Redesigning a Nanobody Against a TetR Family Regulator

The target was a transcriptional regulator of the TetR family from Actinomycetes, and the binder was a nanobody of 121 residues. All structures and binding outcomes described here were computed, and none was measured experimentally.

Target sequence: MTSPRRRAPLTASDLDNAVLAVAAEHGLTNATIRNVAAHLGVSIGAVQHHFPTKDALYISAFTALVDRVTQRIDAVGHADDGALEDVLMELLPIDSRRRAEAQVMIEFSALATRAESLAAIQERTLARIRAALCDALSARGVDAPGVRATALLAMVDGLALHASSTTGAYPQEALDSVLRHQLTLILD

Starting nanobody: QVQLVESGGGLVQAGGSLRLSCTASGYNIENLAMAWYRQAPGKERELVAAIGFLGTIKYADSVKGRFTISRDNTKNTVSLQMDSLKPEDTAVYYCNARNILGGKRGDYNFWGQGTQVTVSS

Here is the predicted structure of the unmutated complex.
């Protein structure tokens, strides 16, 4: 009879982290209930107890990813020397953490085109960022602030896609140069 | 211009409660980062609680569990509910608002005049 040594209970956070880790390393399509269970060293039933379906698991993981990114954006905004460039650079794959997040974010965004629940998360997240940009541009007197906010965010997403899907073509200096140039055009 | 007006400060005994309010004019606070800072005599101003542009909430460790920040967009007001007050909480409390453009692109970083909170033992 084995000694009773308690394992910490499996949490939704443990599952979210496992989905994101499997997705970052092997792709989102491989973040199945089976593979997540294998990653955690638990039974399939233990995963299904928390999240009965792959859709439920993906909704939870995507929400957690969005929460992480929004927390860092807000943290940059509270820094004494925080600037919009620094906020936008949090969305770009310029180090290993941000690279992993950008890759998984791109895959969830692609899946959202076919999954209403994921599309709702994406839509809410983008709308919040666009609203903050639009209000700030409007207060500055920028022409067409809604259109420009949309264009700026779309450019950041496009840069993230291109930087994540190429090798070495988009070093940090190039990404920063593009952001700075576009912000000068919009604000000048 | 954004103008911030704090209210609700005063004298309270230790263990008591106060509710600070900050009402903004000249800008819709829904998409601003809103924060409460405090400054005790001889000390640097420190963050107490904040709501970021995207709605994340942060508390200083010293007030976590005792203070609650909230925002009411219909009244254009951010509030700080302060419970279980201690003498160490004595300070001038300042409301802060900033937009996402931040430092280098423009100083949309606005401060209220401050409201005194005094906690007696």
């Amino acid at each position: 009879m084995t000694s009773p040594r308690r394992r910490a209970p499996l949490t939704a956070s443990d599952l979210d982290n496992a989905v994101l880790a499997v997705a970052a390393e092997h792709g989102l399509t491989n973040a199945t209930i089976r593979n997540v269970a294998a990653h955690l060293g638990v039974s399939i039933g233990a995963v299904q107890h928390h999240f009965p379906t792959k859709d439920a698991l993906y909704i939870s993981a995507f929400t957690a990813l969005v929460d992480r990114v929004t927390q860092r954006i807000d943290a940059v905004g509270h820094a004494d020397d925080g600037a919009l460039e620094d906020v936008l650079m949090e969305l770009l794959p310029i180090d290993s953490r941000r690279r992993a997040e950008a890759q998984v974010m791109i895959e969830f965004s692609a899946l959202a085109t076919r999954a209403e629940s994921l599309a709702a998360i994406q839509e809410r997240t983008l709308a919040r960022i666009r609203a903050a940009l639009c209000d700030a541009l409007s207060a500055r007197g920028v022409d067409a602030p809604g259109v420009r906010a949309t264009a700026l965010l779309a450019m950041v997403d496009g840069l993230a896609l291109h930087a994540s899907s190429t090798t070495g073509a988009y070093p940090q200096e190039a990404l920063d140069s593009v952001l700075r140039h576009q912000l000068t055009l919009i604000l000048d | 211009q954004v103008q911030l007006v704090e209210s609700g400060g005063g004298l309270v005994q230790a263990g008591g409660s106060l509710r600070l309010s900050c009402t903004a004019s000249g800008y819709n606070i829904e998409n601003l980062a809103m924060a409460w800072y405090r400054q005790a005599p001889g000390k640097e101003r420190e963050l107490v609680a904040a709501i970021g542009f995207l709605g994340t909430i942060k508390y200083a460790d010293s007030v976590k569990g005792r203070f609650t920040i909230s925002r009411d967009n219909t009244k254009n007001t951010v509030s700080l509910q302060m419970d279980s007050l201690k003498p160490e909480d004595t300070a001038v409390y300042y409301c802060n608002a900033r937009n996402i453009l931040g430092g280098k692109r423009g100083d949309y970083n606005f401060w209220g005049q401050g409201t005194q909170v005094t906690v007696s033992s």

The site was mostly helical, comprising target residues from Thr70 to Val87 (including a loop at 79 to 83), from Thr125 to Arg140, and around Leu187. In the starting model, the nanobody's CDR1 lay against target Asp135, CDR2 against Asp74, and CDR3 against Leu84 and its surroundings. Numbering is sequential along each chain, and every substitution was made in the nanobody.

The first design was N31L+I100V+L101F. Binder Asn31 in CDR1 had hydrogen-bonded to target Asp135. In CDR3, Ile100 had rested on target Leu84, Ala132 and Leu133, while Leu101 shared a backbone hydrogen bond with Leu84. With these substitutions introduced, the predicted verdict was impairment. The nanobody shifted, Phe101 took over the hydrophobic patch, Val100 moved to target Ile73 and Asp74, and both hydrogen bonds disappeared. The larger ring may have displaced the loop.

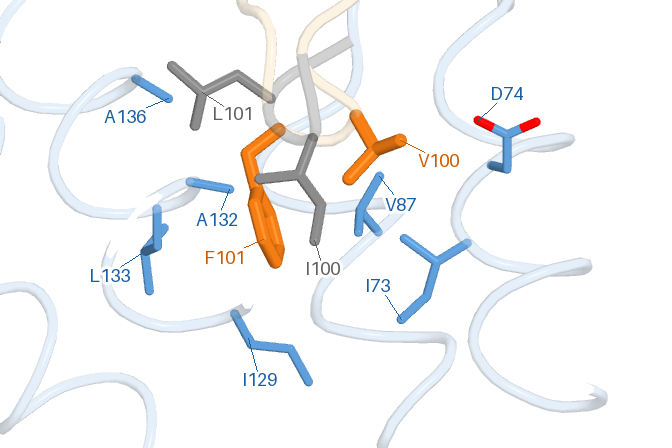
L101F and I100V near target Ile73, Val87 and Leu133, with the old binder overlaid on the new pose (old side chains gray, new ones orange, target residues blue). In every panel, a dashed line is a polar contact in that particular model; the description keeps to bonds found in a majority of the models.

Again from the starting sequence, G103N+R105Y altered CDR3, where Gly103 had made a backbone hydrogen bond with target Gly82, and Arg105 a salt bridge with target Glu85. The pair improved predicted binding and became the parent sequence. Asn103 made little contact, but Tyr105 hydrogen-bonded to Glu85, lay against Leu187 and bonded through its backbone to Arg140. Binder Lys104 now supplied the salt bridge to Glu85, so the loop probably gained aromatic packing without giving up its charge pair.

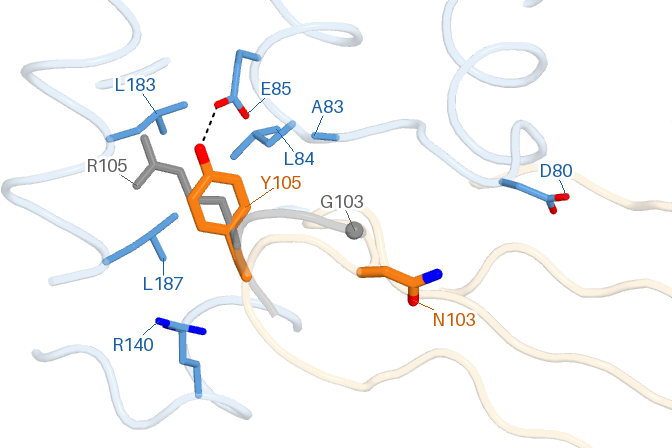
R105Y and G103N beside target Asp80, Glu85, Arg140 and Leu187.

In N31K+T56S, the residues replaced were Asn31, then hydrogen-bonded to target Arg128 and Asp135, and Thr56 in CDR2, bonded to target Asp74. Introducing them decreased the computed affinity. Ser56 preserved the threonine's contacts, whereas Lys31 kept its packing but neither hydrogen bond. A positive charge so near Arg128 may have been unfavorable.

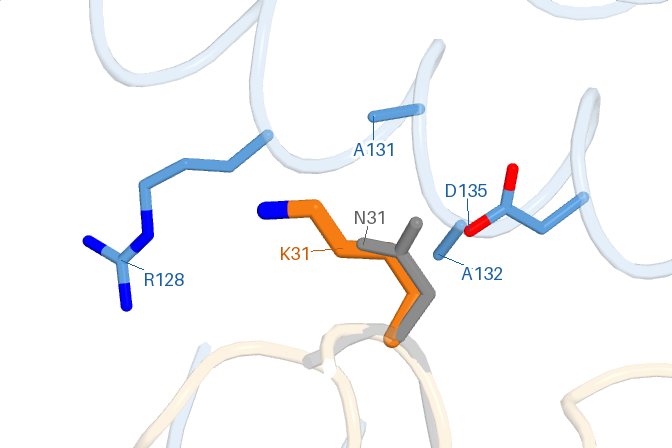
N31K among target Arg128, Ala131, Ala132 and Asp135.

G52R+L54Q changed CDR2. Gly52 had only grazed target Asp74 and His78, while Leu54 had nestled among Thr70, Ile73, Asp74, Arg128 and Ile129. Relative to the parent sequence, predicted affinity fell sharply, and no reliable complex emerged. Arginine may have found no room, or polar glutamine may have suited the largely nonpolar pocket poorly.

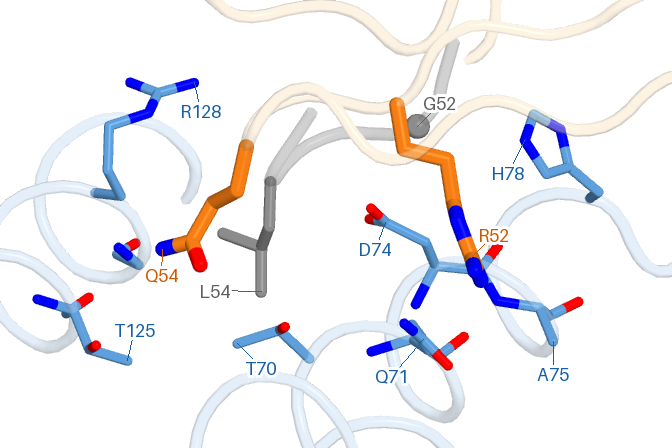
L54Q and G52R overlaid on the parent's pose, near target Asp74, His78 and Ile129.

G52D+R98Y+G102K replaced Gly52, the lightly contacting Gly102, and Arg98 of CDR3, which had formed a salt bridge with target Asp80 and hydrogen bonds to the backbone of His78 and Ala79. The combination greatly lowered modelled affinity and left the binding geometry uncertain. Tyrosine cannot form that salt bridge, and Asp52 would bring negative charge toward target Asp74; either could have contributed.

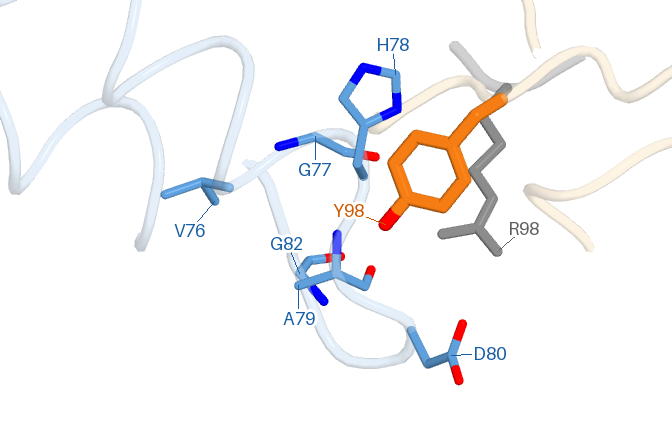
R98Y overlaid on the parent's pose, beside target His78, Ala79 and Asp80.

The next design was E30M+F53M+L54F. Binder Glu30 and Phe53 had both made backbone hydrogen bonds to target Arg128, Phe53 had also touched Gly77, and Leu54 had occupied its pocket. These substitutions favored binding in the model, and the design became the parent sequence. Met30 added packing against Arg128, Met53 reached Ala132, and Phe54 met the same residues as the leucine had. The ring plausibly filled the pocket more fully, although its contribution was not isolated.

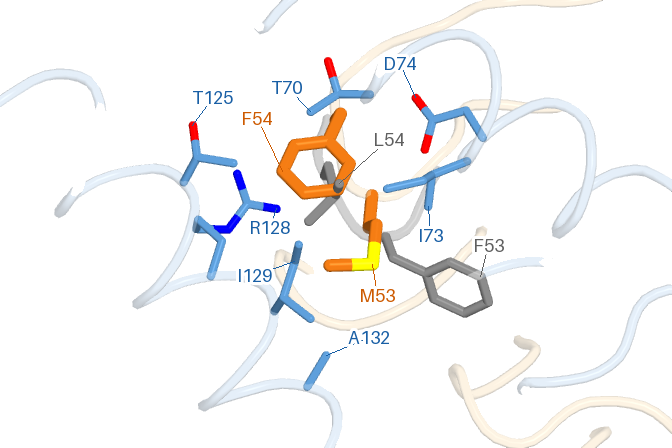
L54F and F53M against target Ile73, Arg128, Ile129 and Ala132.

G52K+N103Y+Y105L replaced Gly52 together with Asn103, by now hydrogen-bonded to the target backbone at Asp80 and Gly82, and Tyr105, the partner of target Glu85. The predicted result was severe impairment, with no dependable placement of the nanobody. Leucine lacks the hydroxyl available to Glu85, and crowding at position 52 was again a possible cause.

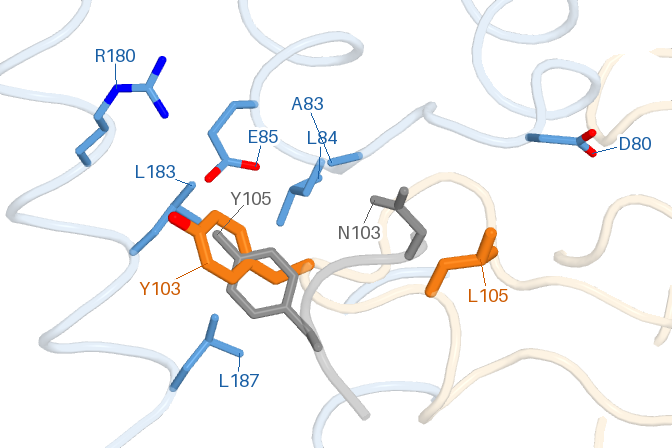
N103Y and Y105L overlaid on the parent's pose, near target Asp80, Glu85 and Leu187.

In Y27N+K58E+Y105D, binder Tyr27 had rested on target Asp135, Lys58 had skimmed His78, and Tyr105 had engaged Glu85, Arg140 and Leu187. The set greatly weakened predicted binding. The nanobody moved, Asn27 and Glu58 made only marginal contact, and Asp105 found no stable partner. Repulsion from Glu85 and the loss of both aromatic rings were likely causes.

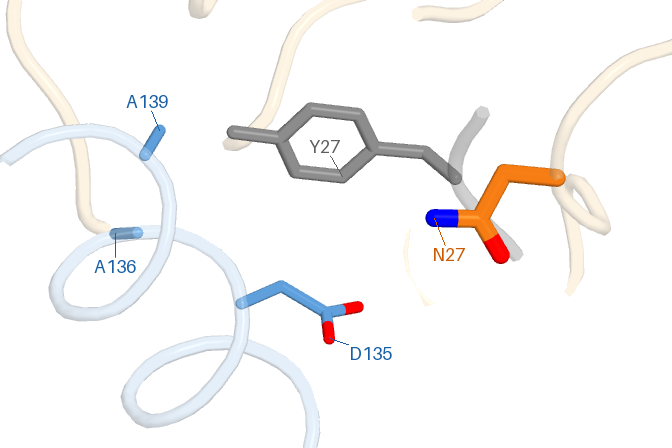
Y27N beside target Asp135, Ala136 and Ala139.

Y27R+K104N replaced Tyr27 and Lys104, the latter paired with target Glu85 but also close to the like charge of Arg180. Introducing these substitutions decreased the expected affinity. Arg27 formed a salt bridge with Asp135, but binder Asn31 lost its hydrogen bond to that residue, and Asn104 scarcely reached the target. The new charge pair apparently did not repay these losses.

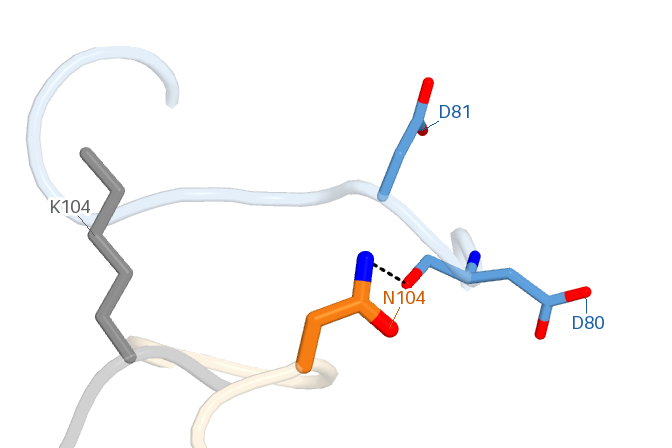
K104N near target Asp80 and Asp81, with the old binder overlaid on the new pose.

Y27K+G102F again removed the tyrosine from target Asp135, and enlarged Gly102, which had brushed Gly82 and Ala83. For this variant, computed affinity fell. Lys27 paired with Asp135, once more at the expense of the bond from binder Asn31, while Phe102 packed among target Leu84, Leu133, Ala136, Leu137 and Leu187. The ring may have disturbed a patch already served by binder Ile100 and Leu101.

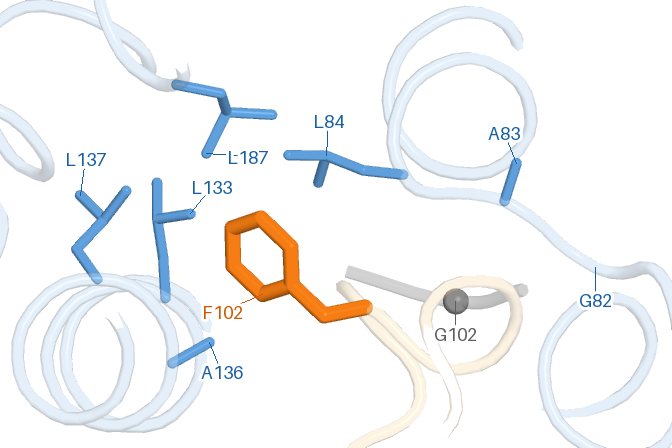
G102F among target Leu84, Leu133, Leu137 and Leu187.

In I51Y+N99W, Ile51 of CDR2 had been at the fringe of target His78, and Asn99 of CDR3 had rested on Ala136. The substitutions lowered predicted affinity. Tyr51 remained peripheral, and Trp99 spread across target Asp135, Ala136 and Ala139. No contacts were lost, so the interface offered no clear explanation.

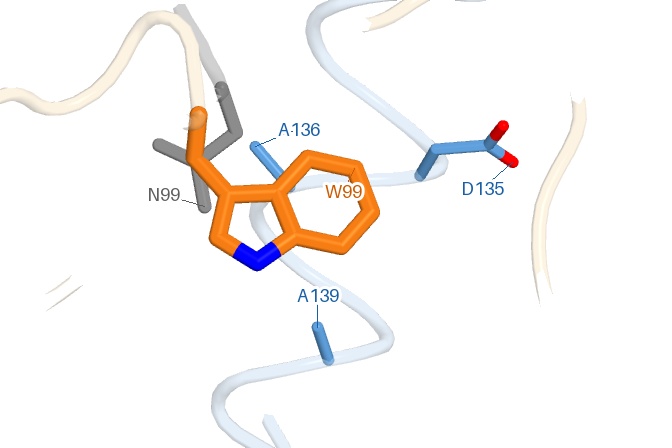
N99W against target Asp135, Ala136 and Ala139.

F54Y+R98N altered the ring in the target's Ile73 and Ile129 pocket and the arginine paired with target Asp80. The pair strongly disfavored modelled binding, and no convincing complex was obtained. Asparagine is short and uncharged, and the tyrosine hydroxyl may have been costly to bury.

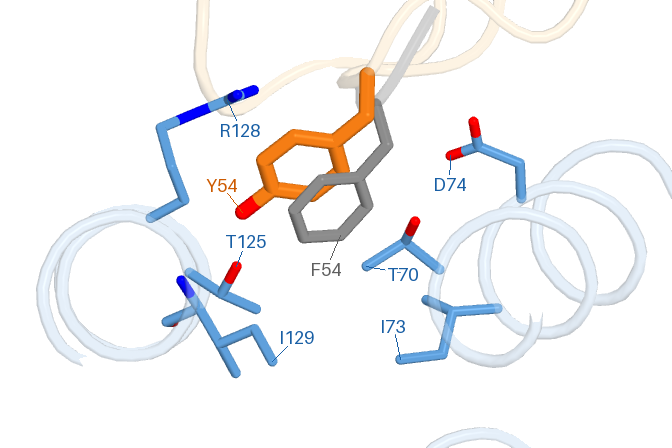
F54Y overlaid on the parent's pose, among target Thr70, Ile73 and Ile129.

G52D+F54Y+R98Q changed the same two residues along with the glycine beside target Asp74. The predicted verdict was severe impairment, again without a trustworthy geometry. Glutamine is longer than asparagine but equally unable to form a salt bridge, though the CDR2 substitutions could also have been responsible.

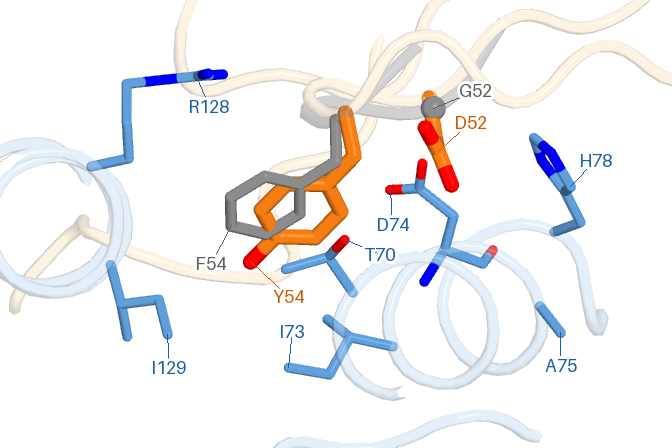
F54Y and G52D overlaid on the parent's pose, near target Ile73, Asp74 and His78.

M30E+N31L replaced the methionine lying on target Arg128 and the asparagine bonded to target Asp135. It had essentially no effect on predicted binding, and the parent sequence was retained. Glu30 kept the backbone bond to Arg128, and Leu31 packed on Ala131, Ala132 and Asp135. Unless the two effects cancelled, neither Met30 nor the Asn31 hydrogen bond was essential, suggesting that the earlier gain arose mainly at positions 53 and 54.

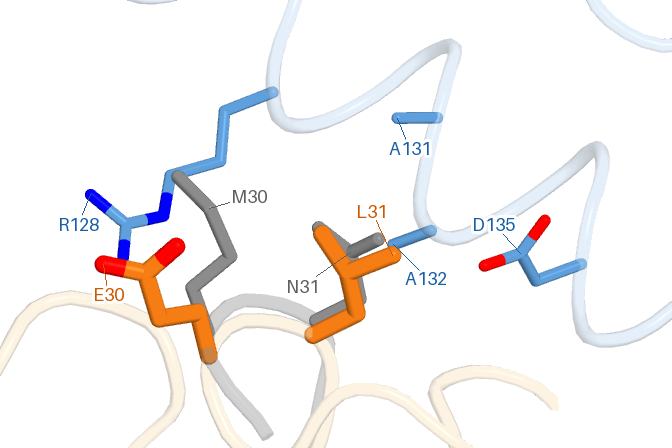
N31L and M30E beside target Arg128, Ala132 and Asp135.

In A33L+I51P, Ala33 of CDR1 and Ile51 had made only glancing contact with target Gly77 and His78, respectively. Introducing the pair greatly decreased computed affinity and left the complex poorly defined. The lost contacts seemed too minor to explain this; proline may have distorted the strand leading into CDR2, or leucine may have crowded the interface.

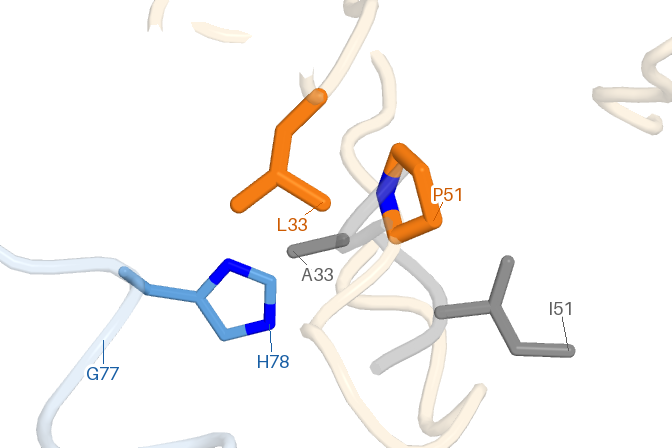
I51P and A33L overlaid on the parent's pose, near target Gly77 and His78.

N31D+F54L+R98Y replaced the partner of target Asp135, the ring in the pocket and the partner of target Asp80. Predicted affinity fell steeply, with no credible binding geometry. Because Leu54 had been accommodated in earlier designs, the likelier causes were the loss of Arg98 and repulsion between binder Asp31 and target Asp135.

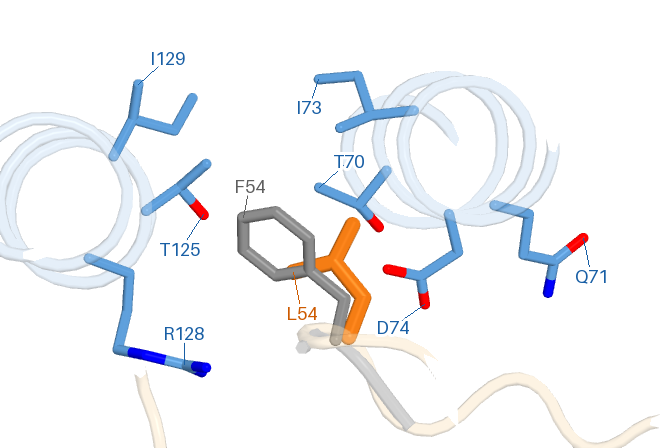
F54L overlaid on the parent's pose, among target Ile73, Arg128 and Ile129.

The best design overall carried E30M+F53M+L54F+G103N+R105Y. Its interface was modelled with confidence, and it was predicted to bind far better than the starting nanobody.

Best sequence: QVQLVESGGGLVQAGGSLRLSCTASGYNIMNLAMAWYRQAPGKERELVAAIGMFGTIKYADSVKGRFTISRDNTKNTVSLQMDSLKPEDTAVYYCNARNILGNKYGDYNFWGQGTQVTVSS

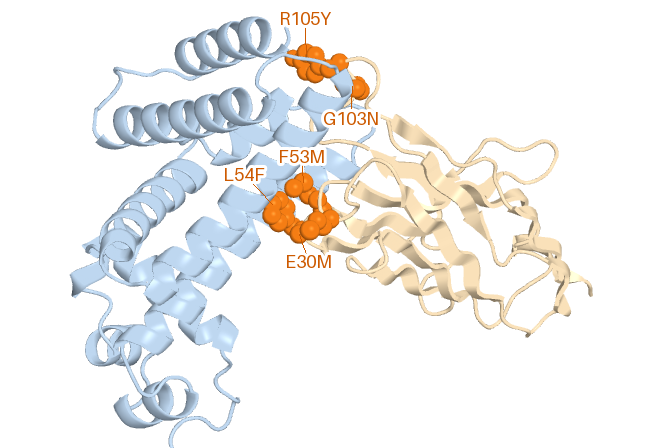
The final complex, with the target in pale blue, the binder in pale orange and the side chains that differ from the start as orange spheres.

For this target, the predictions favored a hydrophobic residue at binder position 54, with phenylalanine in the best design, set against target Ile73 and Ile129 while the surrounding CDR2 backbone bonded to Asp74. In CDR3, they favored aliphatic Ile100 and Leu101 on the patch around target Leu84, positively charged Arg98 and Lys104 opposite Asp80 and Glu85, and a tyrosine at 105 to combine hydrogen bonding with packing on Leu187. In CDR1, they favored Tyr27 against target Asp135 and an uncharged residue at 31.

The predictions argued against replacing Gly52 or Arg98, putting polar groups at 54, placing acidic residues opposite the target's carboxylates, and adding bulk merely to gain contacts. Because substitutions were always made in combination, these preferences remained inferences about the individual positions.